Scientist: How does an antibody grip a surface where aromatic and aliphatic side chains on strands lie beside polar, partly acidic loops? That is the problem posed by human T cell receptor alpha variable 29/delta variable 5.

The target sequence is: QQKNDDQQVKQNSPSLSVQEGRISILNCDYTNSMFDYFLWYKKYPAEGPTFLISISSIKDKNEDGRFTVFLNKSAKHLSLHIVPSQPGDSAVYFCAAS

The starting antibody Fv is: VH: QVQLVQSGAEVKKPGASVKVSCKAFGYDFIFSEIHWVRQAPGQGLEWVGWIIPISGDTNYAQKFQGRVTMTRDTSISTAYMELSRLRSDDTAVYYCARKLLNSIGTDIWGQGTMVTVSS VL: DIQMTQSPSSVSASVGDRVTIACRASESISKKLNWYQQRPGKAPQLLIYAASKLHSGVPSRFSGSGSGTDFTLTINSLQPEDFATYYCQQHKGLPSTFGGGTKLEIK

Predicted structure:
Amino acid sequence: QQKNDDQQVKQNSPSLSVQEGRISILNCDYTNSMFDYFLWYKKYPAEGPTFLISISSIKDKNEDGRFTVFLNKSAKHLSLHIVPSQPGDSAVYFCAAS
Amino acid sequence: QVQLVQSGAEVKKPGASVKVSCKAFGYDFIFSEIHWVRQAPGQGLEWVGWIIPISGDTNYAQKFQGRVTMTRDTSISTAYMELSRLRSDDTAVYYCARKLLNSIGTDIWGQGTMVTVSS
Amino acid sequence: DIQMTQSPSSVSASVGDRVTIACRASESISKKLNWYQQRPGKAPQLLIYAASKLHSGVPSRFSGSGSGTDFTLTINSLQPEDFATYYCQQHKGLPSTFGGGTKLEIK
Repeated sequence: QQKNDDQQVKQNSPSLSVQEGRISILNCDYTNSMFDYFLWYKKYPAEGPTFLISISSIKDKNEDGRFTVFLNKSAKHLSLHIVPSQPGDSAVYFCAAS
Repeated sequence: QVQLVQSGAEVKKPGASVKVSCKAFGYDFIFSEIHWVRQAPGQGLEWVGWIIPISGDTNYAQKFQGRVTMTRDTSISTAYMELSRLRSDDTAVYYCARKLLNSIGTDIWGQGTMVTVSS
Repeated sequence: DIQMTQSPSSVSASVGDRVTIACRASESISKKLNWYQQRPGKAPQLLIYAASKLHSGVPSRFSGSGSGTDFTLTINSLQPEDFATYYCQQHKGLPSTFGGGTKLEIK
């Protein structure tokens, strides 16, 4: 982290282990209402990050294939839904705000 | 040391295109936004657009839509801005500037690239 | 587009003076406003983000205030290195836009 206020974005469970056919949900909270752009990416060990999906602050939902991101600005909450989950979805997931 | 290093000055004729590069050092390029801002001689700052290196998403100011293309090559930590159908009023210093993900504000600027458009 | 009106366009001041620069948005931008310093021949440098928060390494003689449409940058006890041009920038709307600048000159 670059700064002491690097707690501006917090995830509760960044690692995901999946069972096939289920819905997987990942959650992320942010603290600064100034953020306008949000995204999810994932990492496997020893690999570079893979971009998944993003959302502008003017929307509350964006869907791309199996991935849906939801943004609740009043709660400063961002979630990623993976529907349906697949074995390859087991990874470490990250959210970011900008 | 964190820095953005831009390509050298360009002299172009009206109707040509220019492509300016912006190479990032000392930080993880993909976890940022790259903004492009220009400044005509003796004038103020004008926002051109941004690109998000991890996703490739772009957003351009409307006056440049259709003439500007922003790209990046993440393998060499470099962003590019290409401006086509150049006019004399495109003469300016073009800056790239980063804004880290999870932070606010463009905190590191490149040194600028002078693009001169003259007949 | 959100227009940013910056005043004054120039100001002459002496080392040790206090200077206030104003920036007004054509519509509410909440606190989505940055201030930059640009010395002659150099790229702009971030001074203040989120209207009032000092960027890392910026001296405490700089301060920002405001929300909505009216914003100020204040420089207390001017130093020789503070003579530069200052710009505000809104980032609430796209395109992001800058004020016309305020040139601060030594007197």

Colleague: It has to cover the greasy parts while giving buried polar groups partners. All structures and binding effects here are computed, not measured. Numbering runs sequentially along each chain, without an antibody scheme, and "heavy" or "light" always marks a binder residue.

Scientist: Is K to I at light position 32 a neutral swap for binding?

Colleague: Yes, it is predicted to be neutral. In CDR-L1, isoleucine still rests against target M34 but gives up lysine's salt bridge to target D36, which suggests that bridge is dispensable. The starting design remains the current lead.

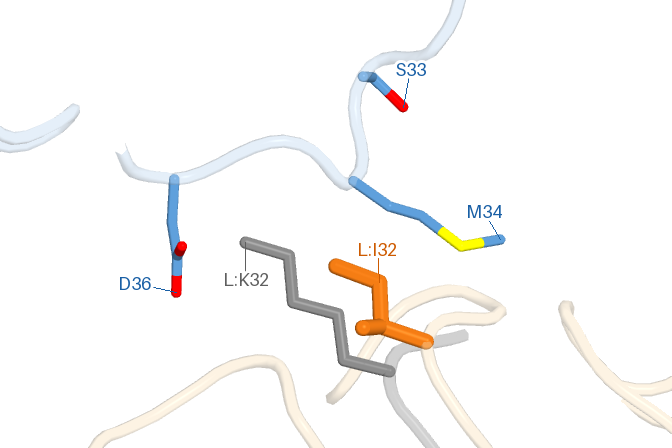
Light K to I at position 32 near target S33, M34 and D36, with the old side chain gray, the new one orange and target residues blue. Here and below, any dashes link polar atoms that lie close in one sampled model; only those that persist from model to model count as bonds in the text.

Scientist: How does binding shift, if at all, with K to N at heavy position 99 plus L to Q at heavy 101?

Colleague: It shifts sharply downward in the prediction. In CDR-H3, heavy K99 only grazes target S98, while heavy L101 sits against target A96. Losing that hydrophobic contact may matter, but the mutant cannot be placed reliably, and neither swap can be blamed alone.

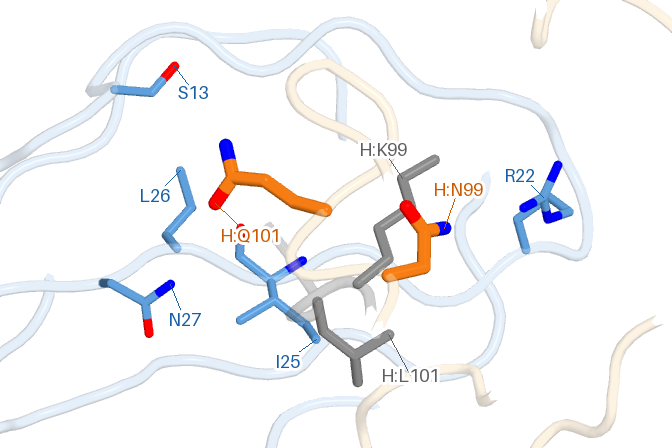
Heavy K to N at position 99 and L to Q at 101, with the old binder overlaid on the new pose near target S13, R22, I25, L26 and N27.

Scientist: What's the verdict on I to L at heavy position 54?

Colleague: Indifferent: no real change is predicted. This CDR-H2 residue keeps target L39, Y41 and F51 and adds P49. Either aliphatic shape seems to suit that hydrophobic patch, and isoleucine stays.

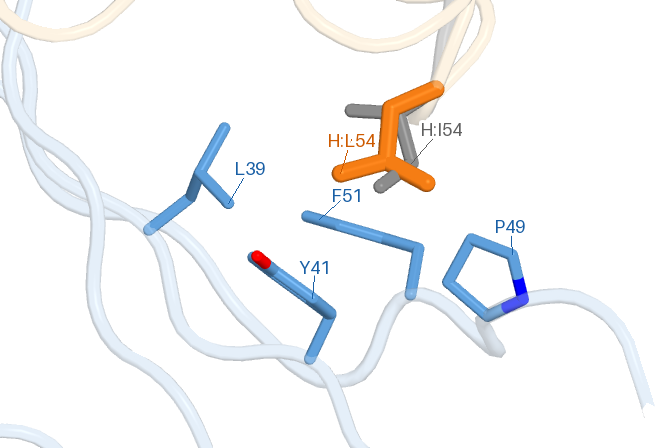
Heavy I to L at position 54, with target L39, Y41, P49 and F51.

Scientist: Characterise the outcome of E to T at heavy position 33 with I to V at heavy 104.

Colleague: Improved predicted binding, so this mutant becomes the current lead. In CDR-H1, threonine keeps the hydrogen bond to target S98 without glutamate's charge, perhaps making burial cheaper. In CDR-H3, valine withdraws from target M34 and F35 and just brushes target N32. This mutant alone cannot divide the credit.

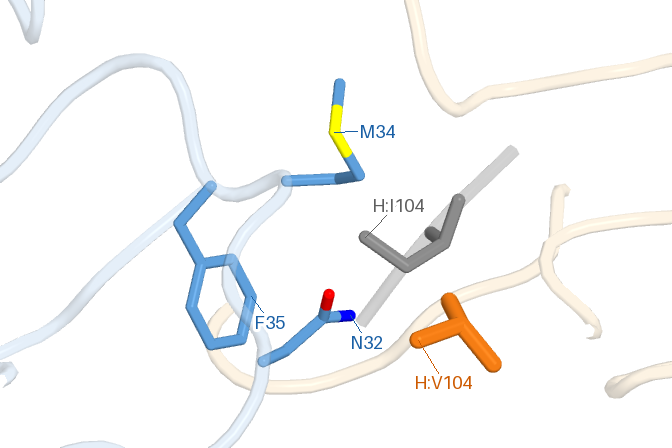
Heavy I to V at position 104, with target N32, M34 and F35.

Scientist: Compared with the current lead, does S to A at heavy position 55 improve binding?

Colleague: No, modelled binding is on a par. Alanine in CDR-H2 still meets target F51 but loses serine's hydrogen bond to target Y37, apparently at little cost. Serine stays.

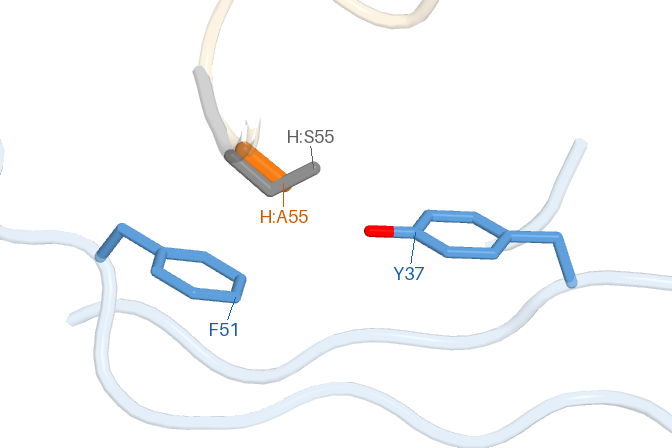
Heavy S to A at position 55, with target Y37 and F51.

Scientist: Is H to F at light position 91 worth pursuing?

Colleague: Not for binding, which is predicted to be unchanged. Histidine in CDR-L3 hardly reaches target M34, whereas phenylalanine lies against it. Aromatic rings generally suit methionine, but the salt bridge between light K53 and target D6 disappears, possibly offsetting any gain.

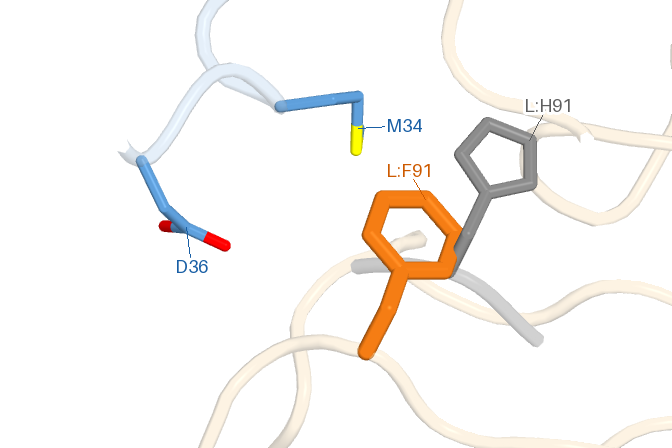
Light H to F at position 91, with target M34 and D36.

Scientist: Is K to N at light position 32 neutral?

Colleague: No, it is predicted to be beneficial and joins the current lead. In this background lysine hydrogen-bonds to target N32 and touches target M34, and asparagine keeps only the latter contact. That doesn't explain the gain. Since isoleucine is neutral in the starting design, a short polar side chain may matter more than simply removing charge.

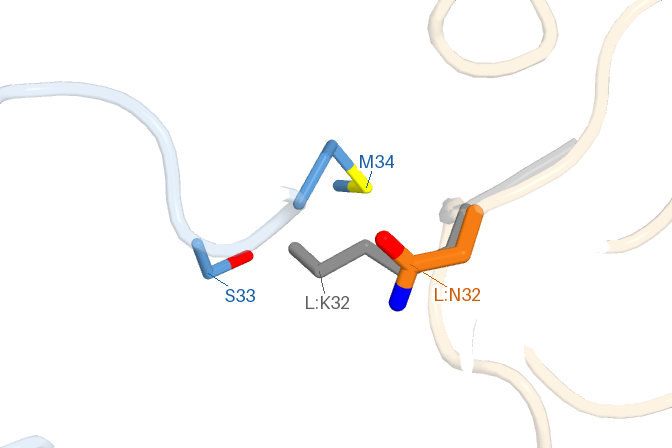
Light K to N at position 32, with the old binder overlaid on the new pose near target S33 and M34.

Scientist: How does binding shift with N to L at heavy position 102?

Colleague: Downward, by prediction. Leucine keeps this CDR-H3 position's backbone pairing with target A97 and its packing against target V9 and A96, even adding Q8. But it cannot make asparagine's side-chain hydrogen bond to the target A97 backbone, and extra packing seems a poor substitute.

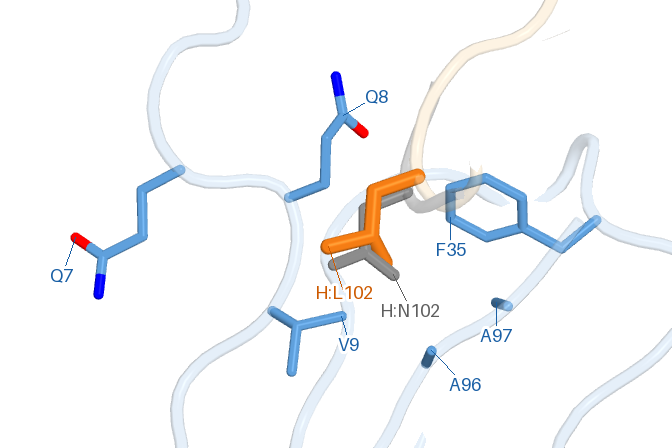
Heavy N to L at position 102, with target Q8, V9, A96 and A97.

Scientist: What's the verdict on K to H at light position 92?

Colleague: Mildly favorable: slightly stronger predicted binding, and the swap is kept. Neither residue at this CDR-L3 position makes lasting contact with the target, so the contacts offer no explanation.

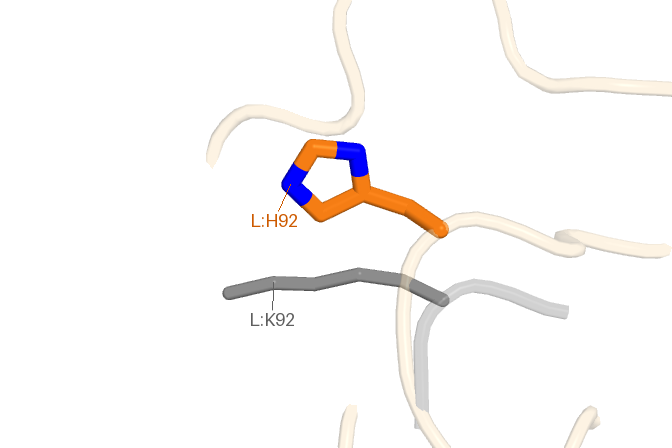
Light K to H at position 92, with no target residue near enough to draw.

Scientist: Characterise S to A at heavy position 55 in this newer background.

Colleague: Unchanged binding is predicted again. Contact with target F51 survives while the hydrogen bond to target Y37 goes, reinforcing the idea that the hydroxyl is optional. The current lead keeps serine.

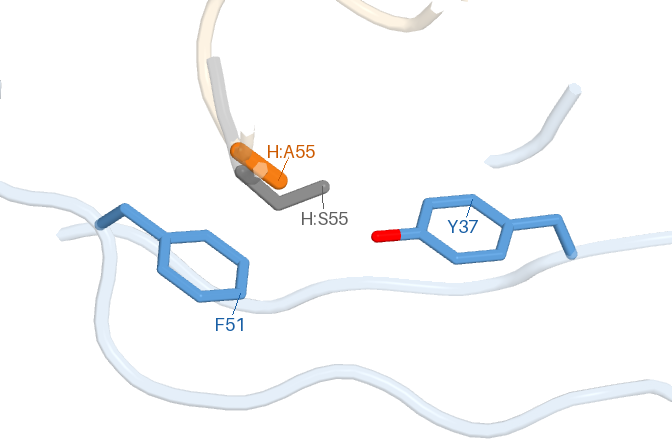
Heavy S to A at position 55, beside target Y37 and F51.

Scientist: Does V to I at heavy position 104 improve on the current lead?

Colleague: No, computed binding is level, and valine stays. Valine here touches target M34, and isoleucine adds target F35 to no advantage. This reversal hints that heavy T33 drives the earlier paired gain, although the background differs.

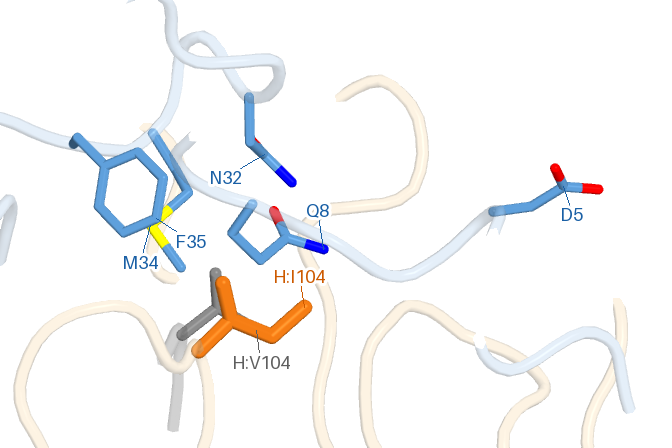
Heavy V to I at position 104, with target D5, Q8, N32, M34 and F35.

Scientist: Is H to Y at light position 91 worth pursuing?

Colleague: Not for binding; no change is expected. Histidine already leans on target M34 in the current lead, and the larger tyrosine ring simply does the same.

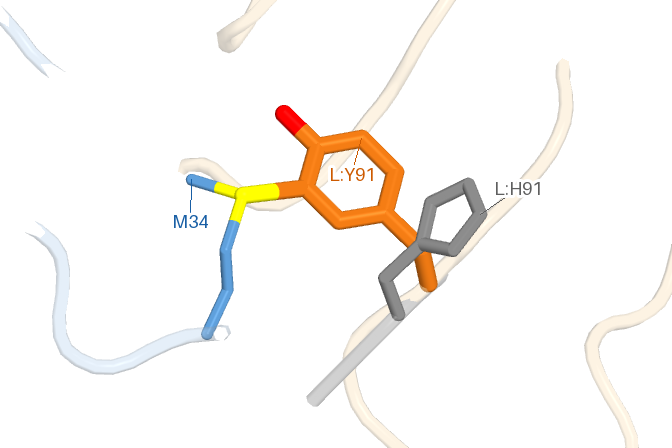
Light H to Y at position 91, with target M34.

Scientist: Is S to V at heavy position 55 neutral?

Colleague: No, it is predicted to be highly detrimental. Valine presses against target Y37 instead of hydrogen-bonding to it, and leaves target F51. Nearby, heavy W50 loses target Y37 and heavy I54 loses target Y41. Because alanine is tolerated, branched bulk is a likelier cause than the missing hydroxyl.

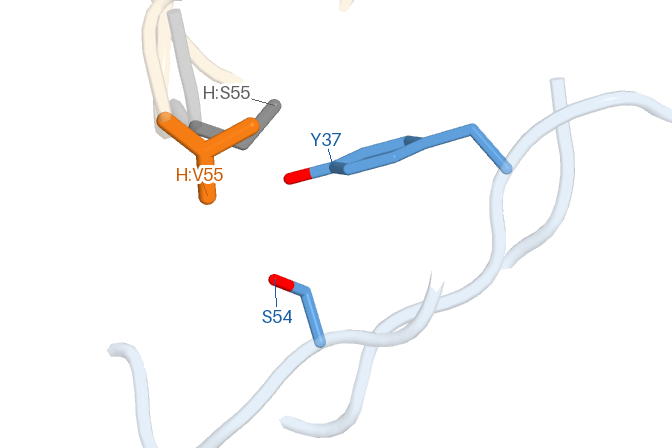
Heavy S to V at position 55, with the old binder overlaid on the new pose near target Y37 and S54.

Scientist: How does binding shift with S to L at heavy position 55 plus L to Y at light 94?

Colleague: Steeply downward in the model, and the antibody repositions. Heavy L55 loses target Y37 and F51 and only skims target S54. In CDR-L3, light Y94 trades packing against target D36 for a hydrogen bond to it and reaches target M34. Crowding at heavy 55 would fit the valine result, but either swap could contribute.

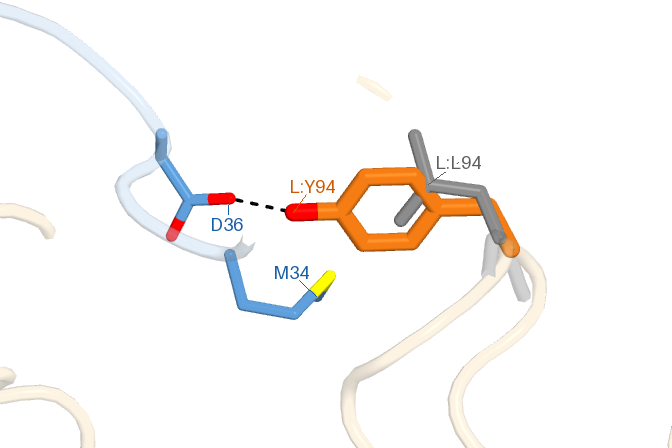
Light L to Y at position 94, with the old binder overlaid on the new pose near target M34 and D36.

Scientist: What's the verdict on S to W at heavy position 103?

Colleague: Indifferent: predicted binding holds steady. Serine in CDR-H3 scarcely meets target F35, while tryptophan reaches target Q2 and D6. That polar terminal stretch probably offers a large ring little reward.

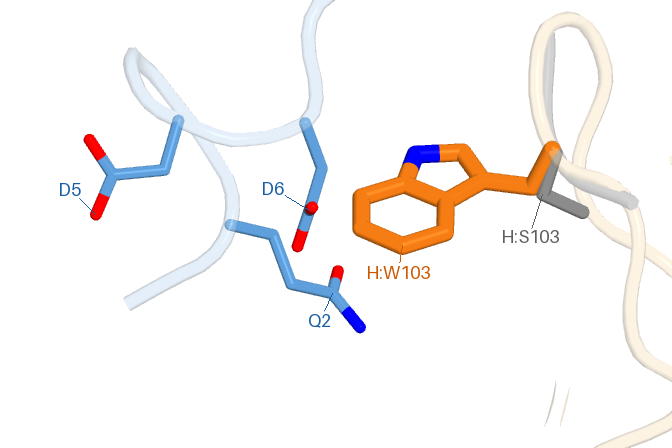
Heavy S to W at position 103, with target Q2, D5 and D6.

Scientist: Characterise the outcome of G to K at heavy position 105.

Colleague: Slightly improved predicted binding, so lysine enters the current lead. Neither residue at this CDR-H3 position holds a persistent target contact. Heavy I54 picks up target P49, but it does so in neutral mutants too, leaving the cause unclear.

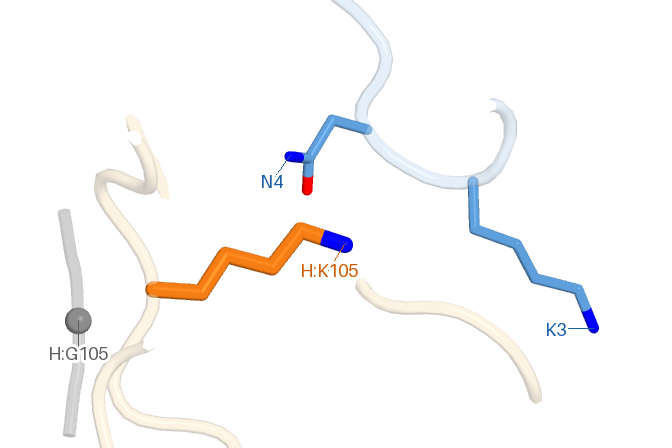
Heavy G to K at position 105, with target K3 and N4.

Scientist: Against the current lead, does H to L at light position 91 improve binding?

Colleague: No, the two are predicted to be comparable. Leucine meets target M34 as histidine does, so that contact apparently needs no ring. Histidine stays.

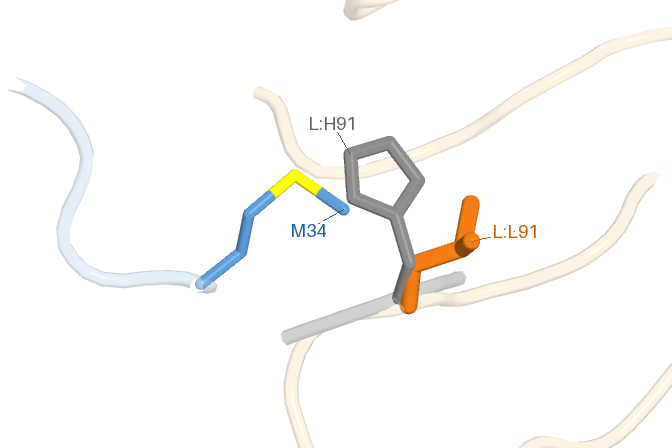
Light H to L at position 91, with target M34.

Scientist: Is L to R at light position 94 worth pursuing?

Colleague: No, it is expected to bind worse. Arginine turns leucine's packing against target D36 into a salt bridge, but light H91 loses target M34 and heavy I54 loses target P49. The ion pair may not repay the lost packing and the cost of stripping water from its charges.

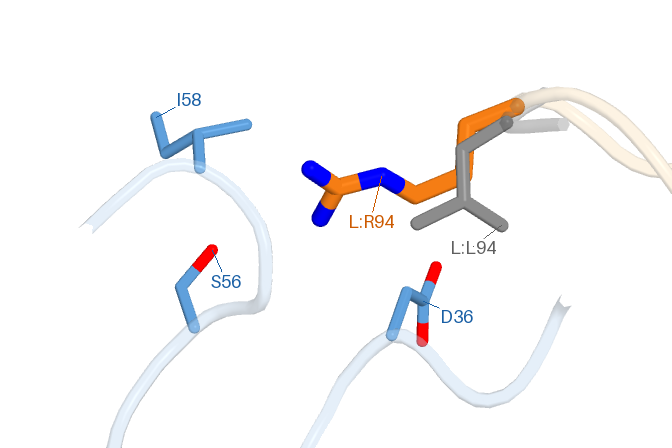
Light L to R at position 94, with target D36, S56 and I58.

Scientist: Which design comes out best overall?

Colleague: The one with heavy E to T at position 33, I to V at 104 and G to K at 105, plus light K to N at 32 and K to H at 92. Its predicted binding is far better than the starting design's, and its interface is modelled with confidence.

Its sequence is: VH: QVQLVQSGAEVKKPGASVKVSCKAFGYDFIFSTIHWVRQAPGQGLEWVGWIIPISGDTNYAQKFQGRVTMTRDTSISTAYMELSRLRSDDTAVYYCARKLLNSVKTDIWGQGTMVTVSS VL: DIQMTQSPSSVSASVGDRVTIACRASESISKNLNWYQQRPGKAPQLLIYAASKLHSGVPSRFSGSGSGTDFTLTINSLQPEDFATYYCQQHHGLPSTFGGGTKLEIK

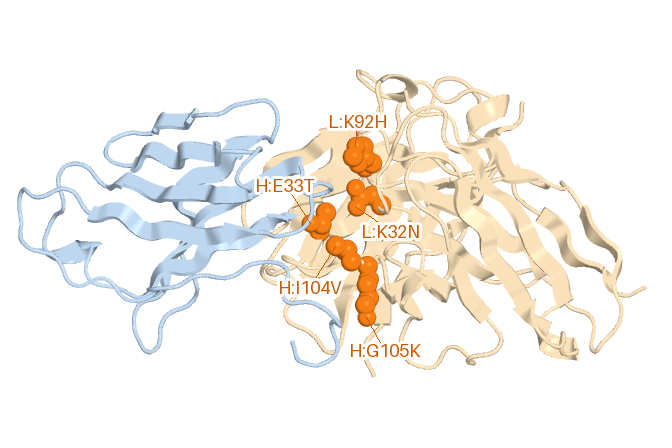
The whole final complex, with the target pale blue, the binder pale orange and side chains that differ from the start as orange spheres.

Scientist: So what does this target want from a binder?

Colleague: The predictions favor hydrophobic cover from heavy I30, F31, W50, I52 and I54 over target Y37, L39, Y41 and P49, with heavy L101 on target A96. Polar anchors accompany it: heavy N102 bonds to the target A97 backbone, uncharged heavy T33 to target S98, and heavy D57 to target Y37 and S54. Several of these positions are never varied, so their roles rest on contacts alone. Heavy 55 should stay small, either serine or alanine.

Around target M34, the predictions favor asparagine at light 32, which also hydrogen-bonds to target S33 in the final model, while light 91 accepts a ring or leucine. They disfavor bulk at heavy 55, leucine in place of the heavy 102 amide, the paired amide swaps at heavy 99 and 101, and arginine in place of leucine at light 94, despite its salt bridge to target D36.